The target is the Activator of Hsp90 ATPase homologue 1/2-like C-terminal domain-containing protein from Acidobacteriota.

Target sequence: MCKTITQKVRFRAAPSAVYDLLVSATDEIGRRFRMGEGSGIVVDLAPATRVVRAWREADYPEGVFSMAAFTLRPTETGAELTLTHRGVPKALIPRTEERWRRDYWEPMKRTLTAAASG

Starting minibinder: MKEEHRKQLRLYWEVFFVLIRIFTEHRRNGLTKEEIRKKFKKLKKKYKKKNPKAAEFIEKLEKVLVKKGPDSKARALEVLEDLLDFIQEEEDQ

A model of the two together, with the target as the first chain:
Amino acid sequence: MCKTITQKVRFRAAPSAVYDLLVSATDEIGRRFRMGEGSGIVVDLAPATRVVRAWREADYPEGVFSMAAFTLRPTETGAELTLTHRGVPKALIPRTEERWRRDYWEPMKRTLTAAASG
Amino acid sequence: MKEEHRKQLRLYWEVFFVLIRIFTEHRRNGLTKEEIRKKFKKLKKKYKKKNPKAAEFIEKLEKVLVKKGPDSKARALEVLEDLLDFIQEEEDQ
């Protein structure tokens, strides 16, 4: 049974500020990336708008990738990020859903709130 | 039977990775129709007999990329996502 992880998160920061936390200066379409527990290939980049990564982690079966897509739209108070993460090995889905929230969205909110006040 | 299934799954994942590499090369460098056809000719030859279903996805992506319309990127990503969905369904069998 195939399941797609979909999460929506709002930030009190512009889409460009959120994008800059997701994408390092060395990220480039076709280049390998490393981001927390994830690694793989940058598939698409559209500044302030969209990031797509072929994503795997150390305990994925050999040669297996998922596809993590991040899209950003402006809101009246900042930005909304939509994560669509397809193809995560079934047993790893609960861990992956929790990890996005705990290790990515929550720290990003703190970083972006601190930056807004400065 | 399980061994053959695992071999076919590995071939699907090989194809997924190769198609990602070609798509990203095209996005970065802007491959010509001729370059695309050349790369895909080799790929189709390699997988045609080994895994006809994977070869279908290979051909699907080639057609999208050679068309080069404003929708080409979105259509190509759809093919890659469809292949990923297909592989996940195959893993459940």

All structures and effects on binding reported here come from computation, not experiment.

## Candidate 1: Arg28

Tyrosine in place of Arg28, in the binder's first helix, is predicted to render it less sticky toward the target. Arginine forms a salt bridge with target Glu28, despite lying near target Arg31. Tyrosine cannot keep that charge pair, a possible cause, though the variant has no reliable docked structure. The starting design remains the parent sequence.

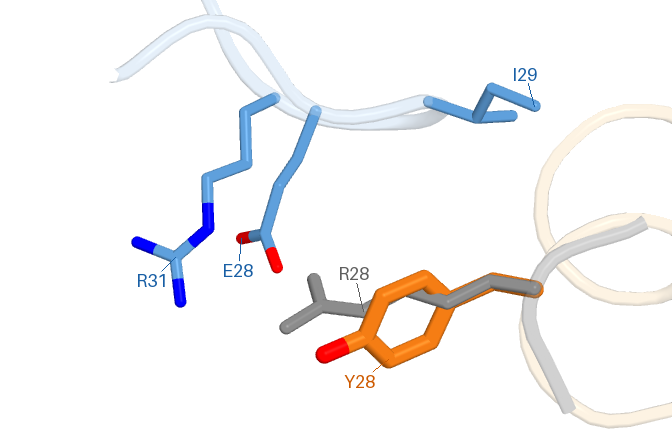
Tyrosine in place of Arg28 near target Glu28, Ile29 and Arg31, with the old side chain gray, the new one orange and target residues blue. Each close-up shows one of several predicted models, with close polar atoms joined by dashes; the text counts only contacts that most of the models share.

## Candidate 2: Glu81

Introduced into the binder's fourth helix, tryptophan in place of Glu81 conserves predicted affinity. Glutamate rests against target Arg86, and the large ring also reaches target Met67 and Ala69. There seems to be room for bulk but no reward for it, so Glu81 stays.

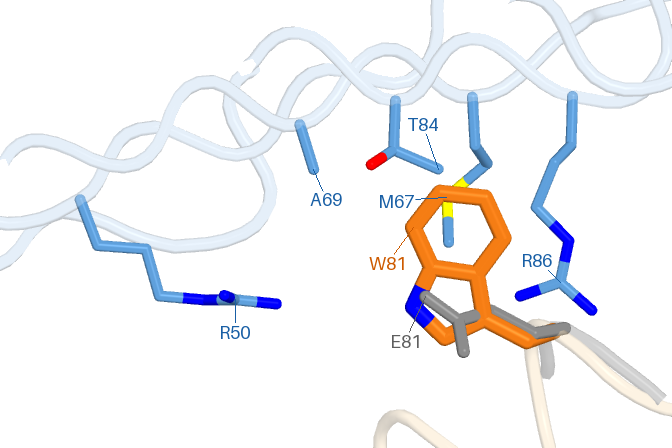
Tryptophan in place of Glu81, with target Met67, Ala69 and Arg86.

## Candidate 3: Phe23

With methionine in place of Phe23, in the first helix, the modelled interaction is preserved. The ring lies against target Val43, which methionine only grazes, suggesting that close contact here is dispensable. The edit is not kept.

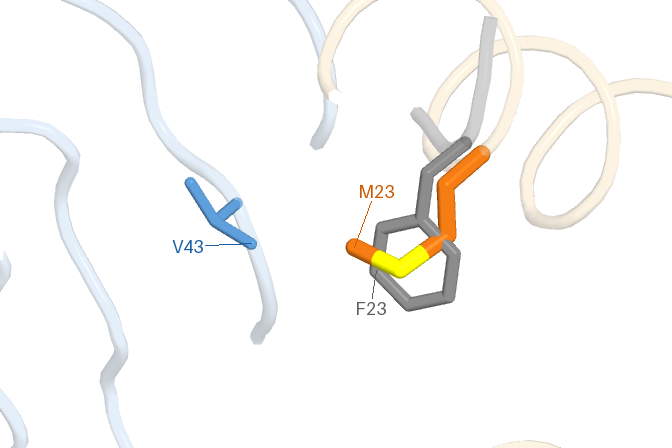
Methionine in place of Phe23, with target Val43.

## Candidate 4: Leu77

Next is glutamate in place of Leu77, in the fourth helix. Predicted call: it reduces binding. Leucine only brushes target Val43, Asp44 and Arg50, and the variant cannot be placed with confidence. A carboxylate may be unwelcome beside a nonpolar valine and another acid. Leu77 stays.

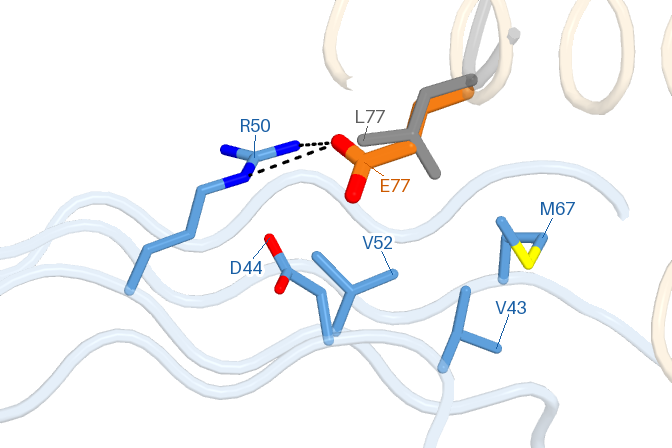
Glutamate in place of Leu77, with target Val43, Asp44 and Arg50.

## Candidate 5: Arg21, Arg28 and Asp92

Glutamine in place of Arg21, with leucine in place of both Arg28 and Asp92, makes the binder less sticky in the prediction. In the first helix, position 21 loses its hydrogen bond to the target's Gly30 backbone and its contact with Ile41, while Leu28 trades the salt bridge for contact with target Ile29. Near the binder's end, Leu92 settles against target Met1. The lost polar links may outweigh the new nonpolar contacts, but no single edit can be blamed. None is kept.

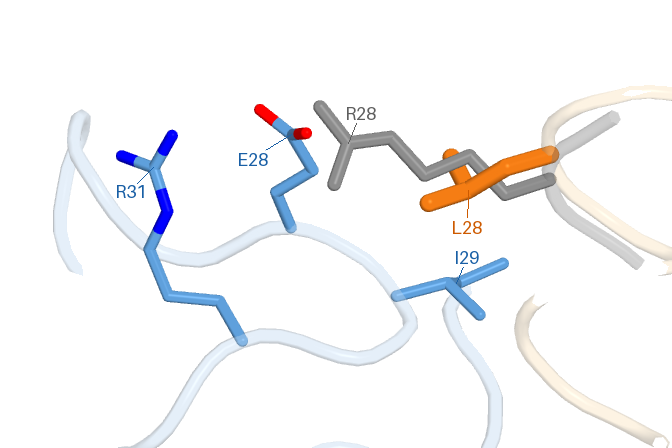
Leucine in place of Arg28, with target Glu28, Ile29 and Arg31.

## Candidate 6: Leu84

Aspartate in place of Leu84, in the fourth helix, severely compromises computed affinity. Leucine nestles against target Ser66, Met67, Arg86 and Gly87, whereas the variant finds no dependable binding position. A short, charged side chain probably covers this patch poorly and is costly to strip of water. Leu84 stays.

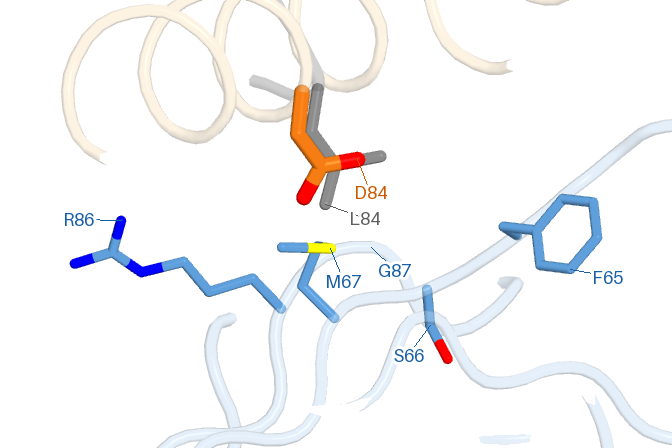
Aspartate in place of Leu84, with target Ser66, Met67, Arg86 and Gly87.

## Candidate 7: Glu81

With arginine in place of Glu81, the predicted interaction is greatly weakened, and the binder's placement becomes uncertain. Since tryptophan fits, size is an unlikely cause. Repulsion from target Arg86, which the glutamate touches, is more plausible. The edit is dropped.

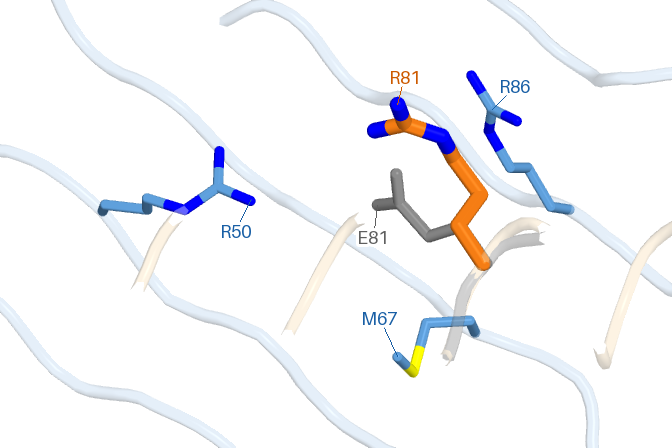
Arginine in place of Glu81, laid onto the parent's pose, with target Arg50, Met67 and Arg86.

## Candidate 8: Ile20

Now comes alanine in place of Ile20, in the first helix. Predicted call: it sharply reduces binding. Isoleucine meets target Ile41 and Val43, and a lone methyl group would likely leave a gap in that hydrophobic cluster. No trustworthy complex emerges, and Ile20 stays.

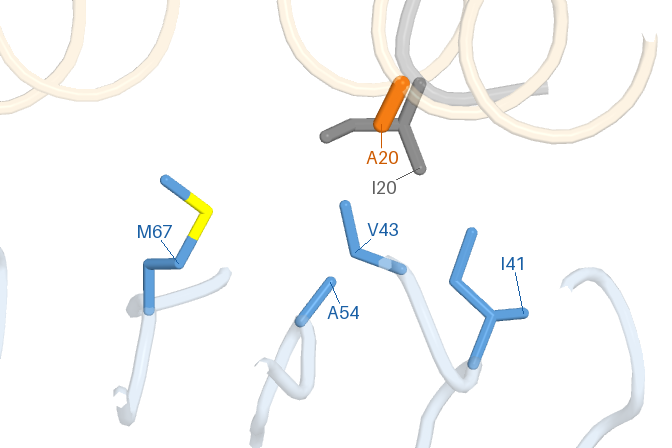
Alanine in place of Ile20, with target Ile41, Val43 and Ala54.

## Candidate 9: Leu77

Isoleucine in place of Leu77 is predicted to render the binder much stickier. Where leucine merely skims the target, isoleucine sits against its Asp44 and Val52. Elsewhere, binder Arg27 gains packing with target Asp44, Glu81 reaches target Met67, and Asp82 forms a salt bridge with target Arg86. Binder Leu84 loses contact with Arg86, and Gln88 loses its hydrogen bond to the target's Gly87 backbone. Branching closer to the backbone may seat the helix better. This becomes the parent sequence.

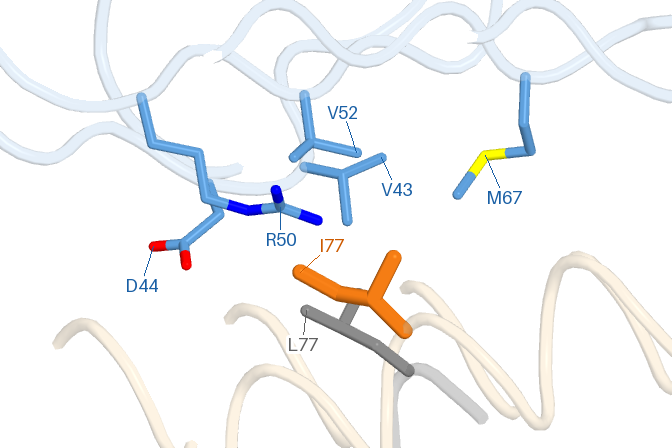
Isoleucine in place of Leu77, with target Val43, Asp44 and Val52.

## Candidate 10: Lys73

Introduced into the fourth helix, arginine in place of Lys73 improves predicted affinity. In the current parent, lysine hardly reaches target Asp44. Arginine forms a salt bridge with it and a hydrogen bond to the target's Leu45 backbone, probably because its broad guanidinium group can serve both partners. Binder Phe23 also gains contact with target Asp44, and Gln88 with target Cys2. Arg73 joins the parent sequence.

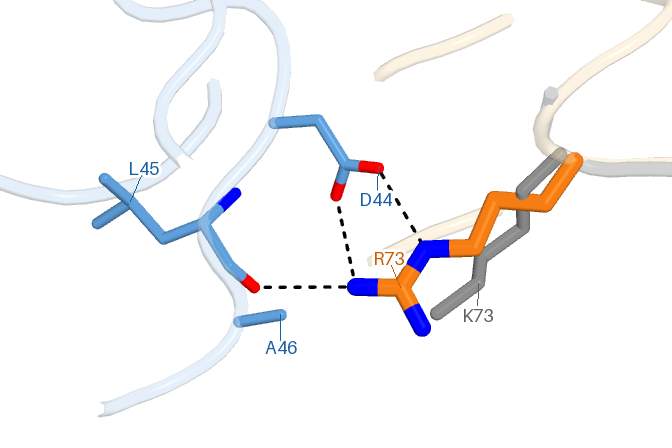
Arginine in place of Lys73, with target Asp44, Leu45 and Ala46.

## Candidate 11: Glu81

With tyrosine in place of Glu81, the computed interaction is preserved. Tyrosine keeps the contacts with target Met67 and Arg86 but gives up the salt bridge that glutamate now makes to Arg86. Binder Asp82 loses its own bridge to that arginine, while Leu84 regains contact with it. Neither bridge appears essential. Glu81 stays.

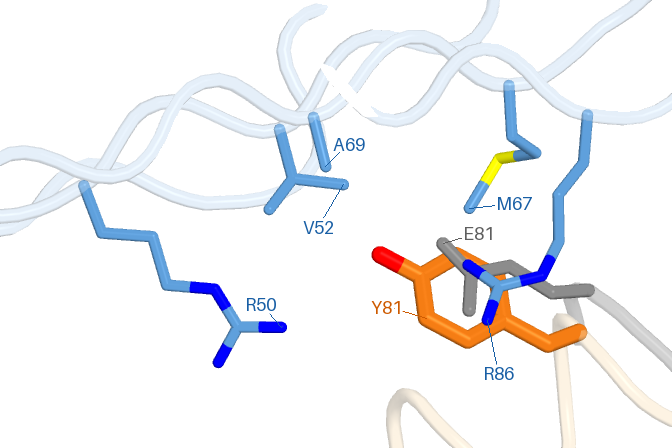
Tyrosine in place of Glu81, with target Met67, Ala69 and Arg86.

## Candidate 12: Trp13, Phe23 and Gln88

This candidate has histidine in place of Trp13, tyrosine in place of Phe23 and aspartate in place of Gln88. Predicted call: the set enhances binding. In the first helix, His13 keeps target Val64 but releases Phe65, and Tyr23 keeps target Val43 but releases Asp44. In the fourth, Asp88 leaves target Cys2, Gly87 and a backbone hydrogen bond with Val88 to lie against Lys3, whose charge should suit it.

Binder Phe16 gains target Phe65, and Ile20 gains target Ile41 and Ala54. Binder Arg27 loses packing with target Asp44, as does Ile77, which also leaves Val52. Closer hydrophobic packing may explain the gain, but no edit can be credited alone. All three enter the parent sequence.

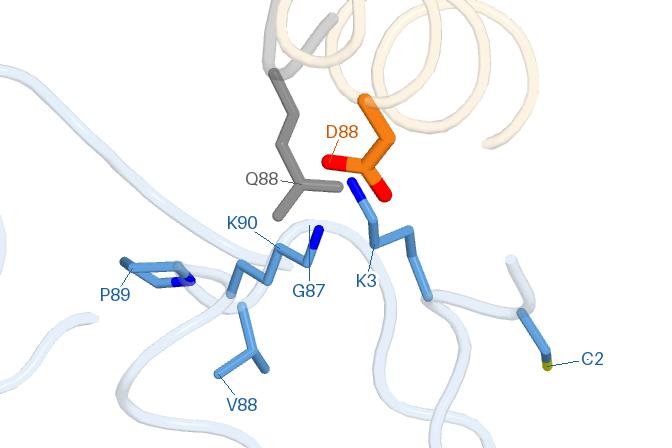
Aspartate in place of Gln88, with target Cys2, Lys3, Gly87 and Val88.

## Candidate 13: Arg73, Leu84 and Asp92

Methionine in place of Arg73, histidine in place of Leu84 and lysine in place of Asp92 together leave the binder far less sticky in the model. Met73 loses the links to target Asp44 and Leu45. His84 exchanges target Ser66, Met67 and Arg86 for Gly87 and a hydrogen bond to the Phe65 backbone. Lys92 gives up a salt bridge with target Lys3 and touches Met1 instead. Binder Asp88 gains a hydrogen bond to the target's Gly87 backbone, but the combined losses apparently dominate. The set is dropped.

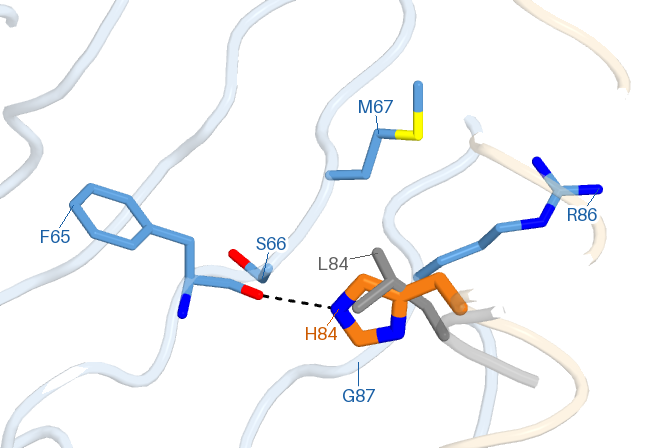
Histidine in place of Leu84, with target Phe65, Ser66, Met67, Arg86 and Gly87.

## Candidate 14: Phe16, Ile20 and Tyr23

Introduced together into the first helix, isoleucine in place of Phe16, arginine in place of Ile20 and lysine in place of Tyr23 badly compromise predicted affinity. The parent's residues cover target Ile41, Val43, Ala54, Phe65 and Met67, while the variant has no reliable placement. Two positive charges and a lost ring probably suit this greasy surface poorly, though their effects cannot be separated. None is kept.

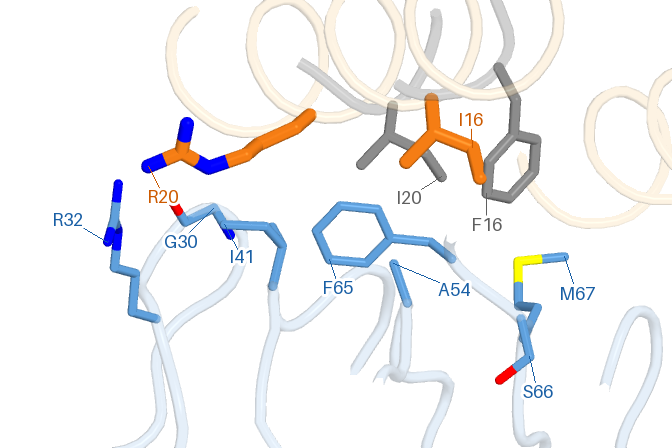
Arginine in place of Ile20 and isoleucine in place of Phe16, laid onto the parent's pose, with target Ile41, Ala54, Phe65 and Met67.

## Candidate 15: Arg21

With methionine in place of Arg21, the modelled interaction is preserved. The hydrogen bond to the target's Gly30 backbone gives way to nonpolar contact with target Ile41, apparently an even trade. Arg21 stays.

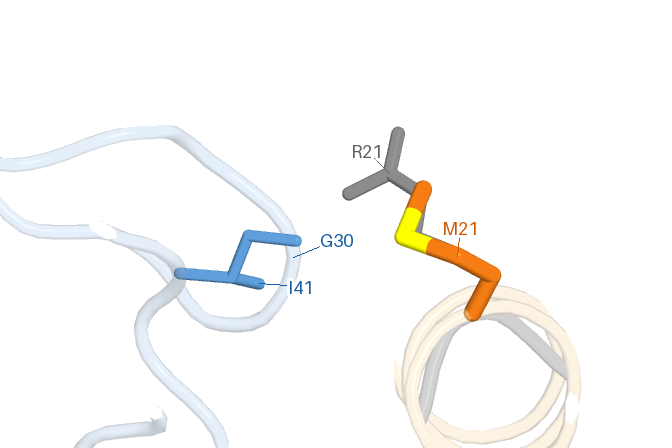
Methionine in place of Arg21, with target Gly30 and Ile41.

## Candidate 16: Glu81

Next is aspartate in place of Glu81. Predicted call: binding is essentially unchanged. The shorter acid keeps the salt bridge with target Arg86 but misses Met67. Binder Arg73 loses both its polar links, while Ile20 gains target Met67, Leu84 gains target Gly87, and Asp92 pairs with target Lys90. These shifts may cancel. The parent sequence stands.

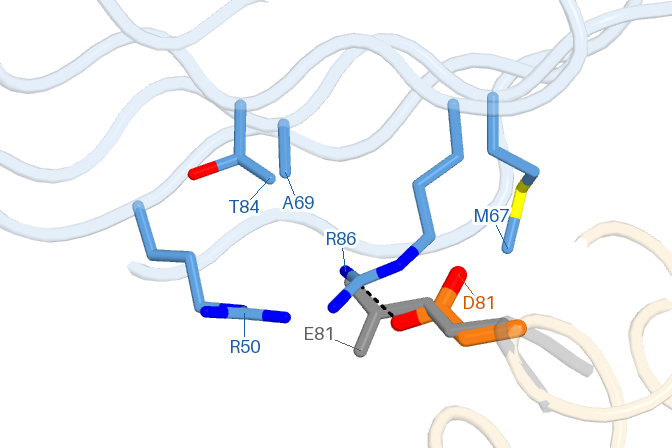
Aspartate in place of Glu81, with target Met67, Ala69 and Arg86.

## Candidate 17: Met1, Arg27 and Glu81

Proline in place of Met1, methionine in place of Arg27 and asparagine in place of Glu81 leave predicted stickiness about the same. Position 1, in a loop, has no lasting target contact either way. Met27, in the first helix, loses the salt bridge with target Asp44 and only grazes Ile29. Asn81 still touches target Arg86 but loses the salt bridge and Met67. New contacts from binder Ile20, Ile77 and Asp92 to target Met67, Asp44 and Lys90, respectively, may compensate, although binder Arg28 leaves target Ile29. The set is not kept.

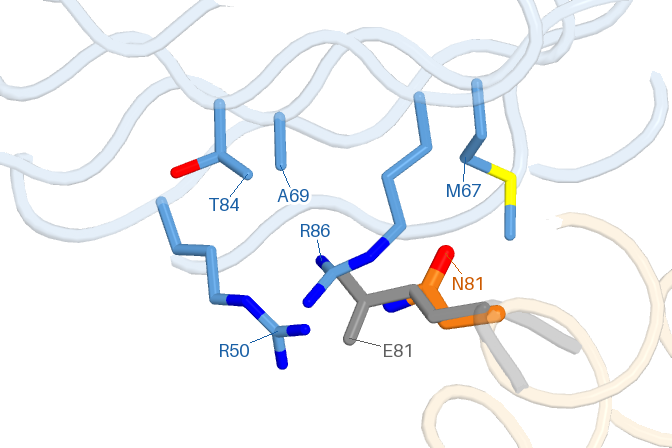
Asparagine in place of Glu81, with target Met67, Ala69 and Arg86.

## What the target wants

The best design is candidate 12, carrying His13, Tyr23, Arg73, Ile77 and Asp88. Its modelled interface is confident, and its predicted binding is far better than at the start.

Final sequence: MKEEHRKQLRLYHEVFFVLIRIYTEHRRNGLTKEEIRKKFKKLKKKYKKKNPKAAEFIEKLEKVLVKKGPDSRARAIEVLEDLLDFIDEEEDQ

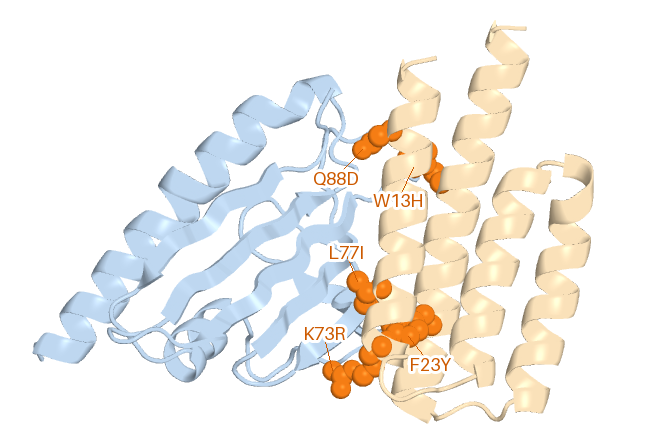
The final complex, with the target pale blue, the binder pale orange and side chains that differ from the start as orange spheres.

The predictions favor a hydrophobic center, with binder Phe16, Phe17, Ile20, Leu80 and Leu84 covering target Ile41, Val43, Ala54, Phe65 and Met67. Position 20 seems to need a substantial nonpolar side chain, and leucine is the best residue tried at 84. Isoleucine at 77 brings the largest single predicted gain, although its direct contacts do not persist in the final model.

Around this center, they favor complementary charges: arginine at binder positions 73 and 28, facing target Asp44 and Glu28. The acids at 88 and 92 near target Lys3 fit this pattern but are never tested alone. Binder positions 21 and 23 tolerate methionine, and 81 accepts acidic, aromatic or neutral polar side chains.

The predictions argue against acids at binder positions 77 and 84, a cavity at 20, a positive charge at 81 beside target Arg86 and, less certainly, positive charges facing the hydrophobic patch.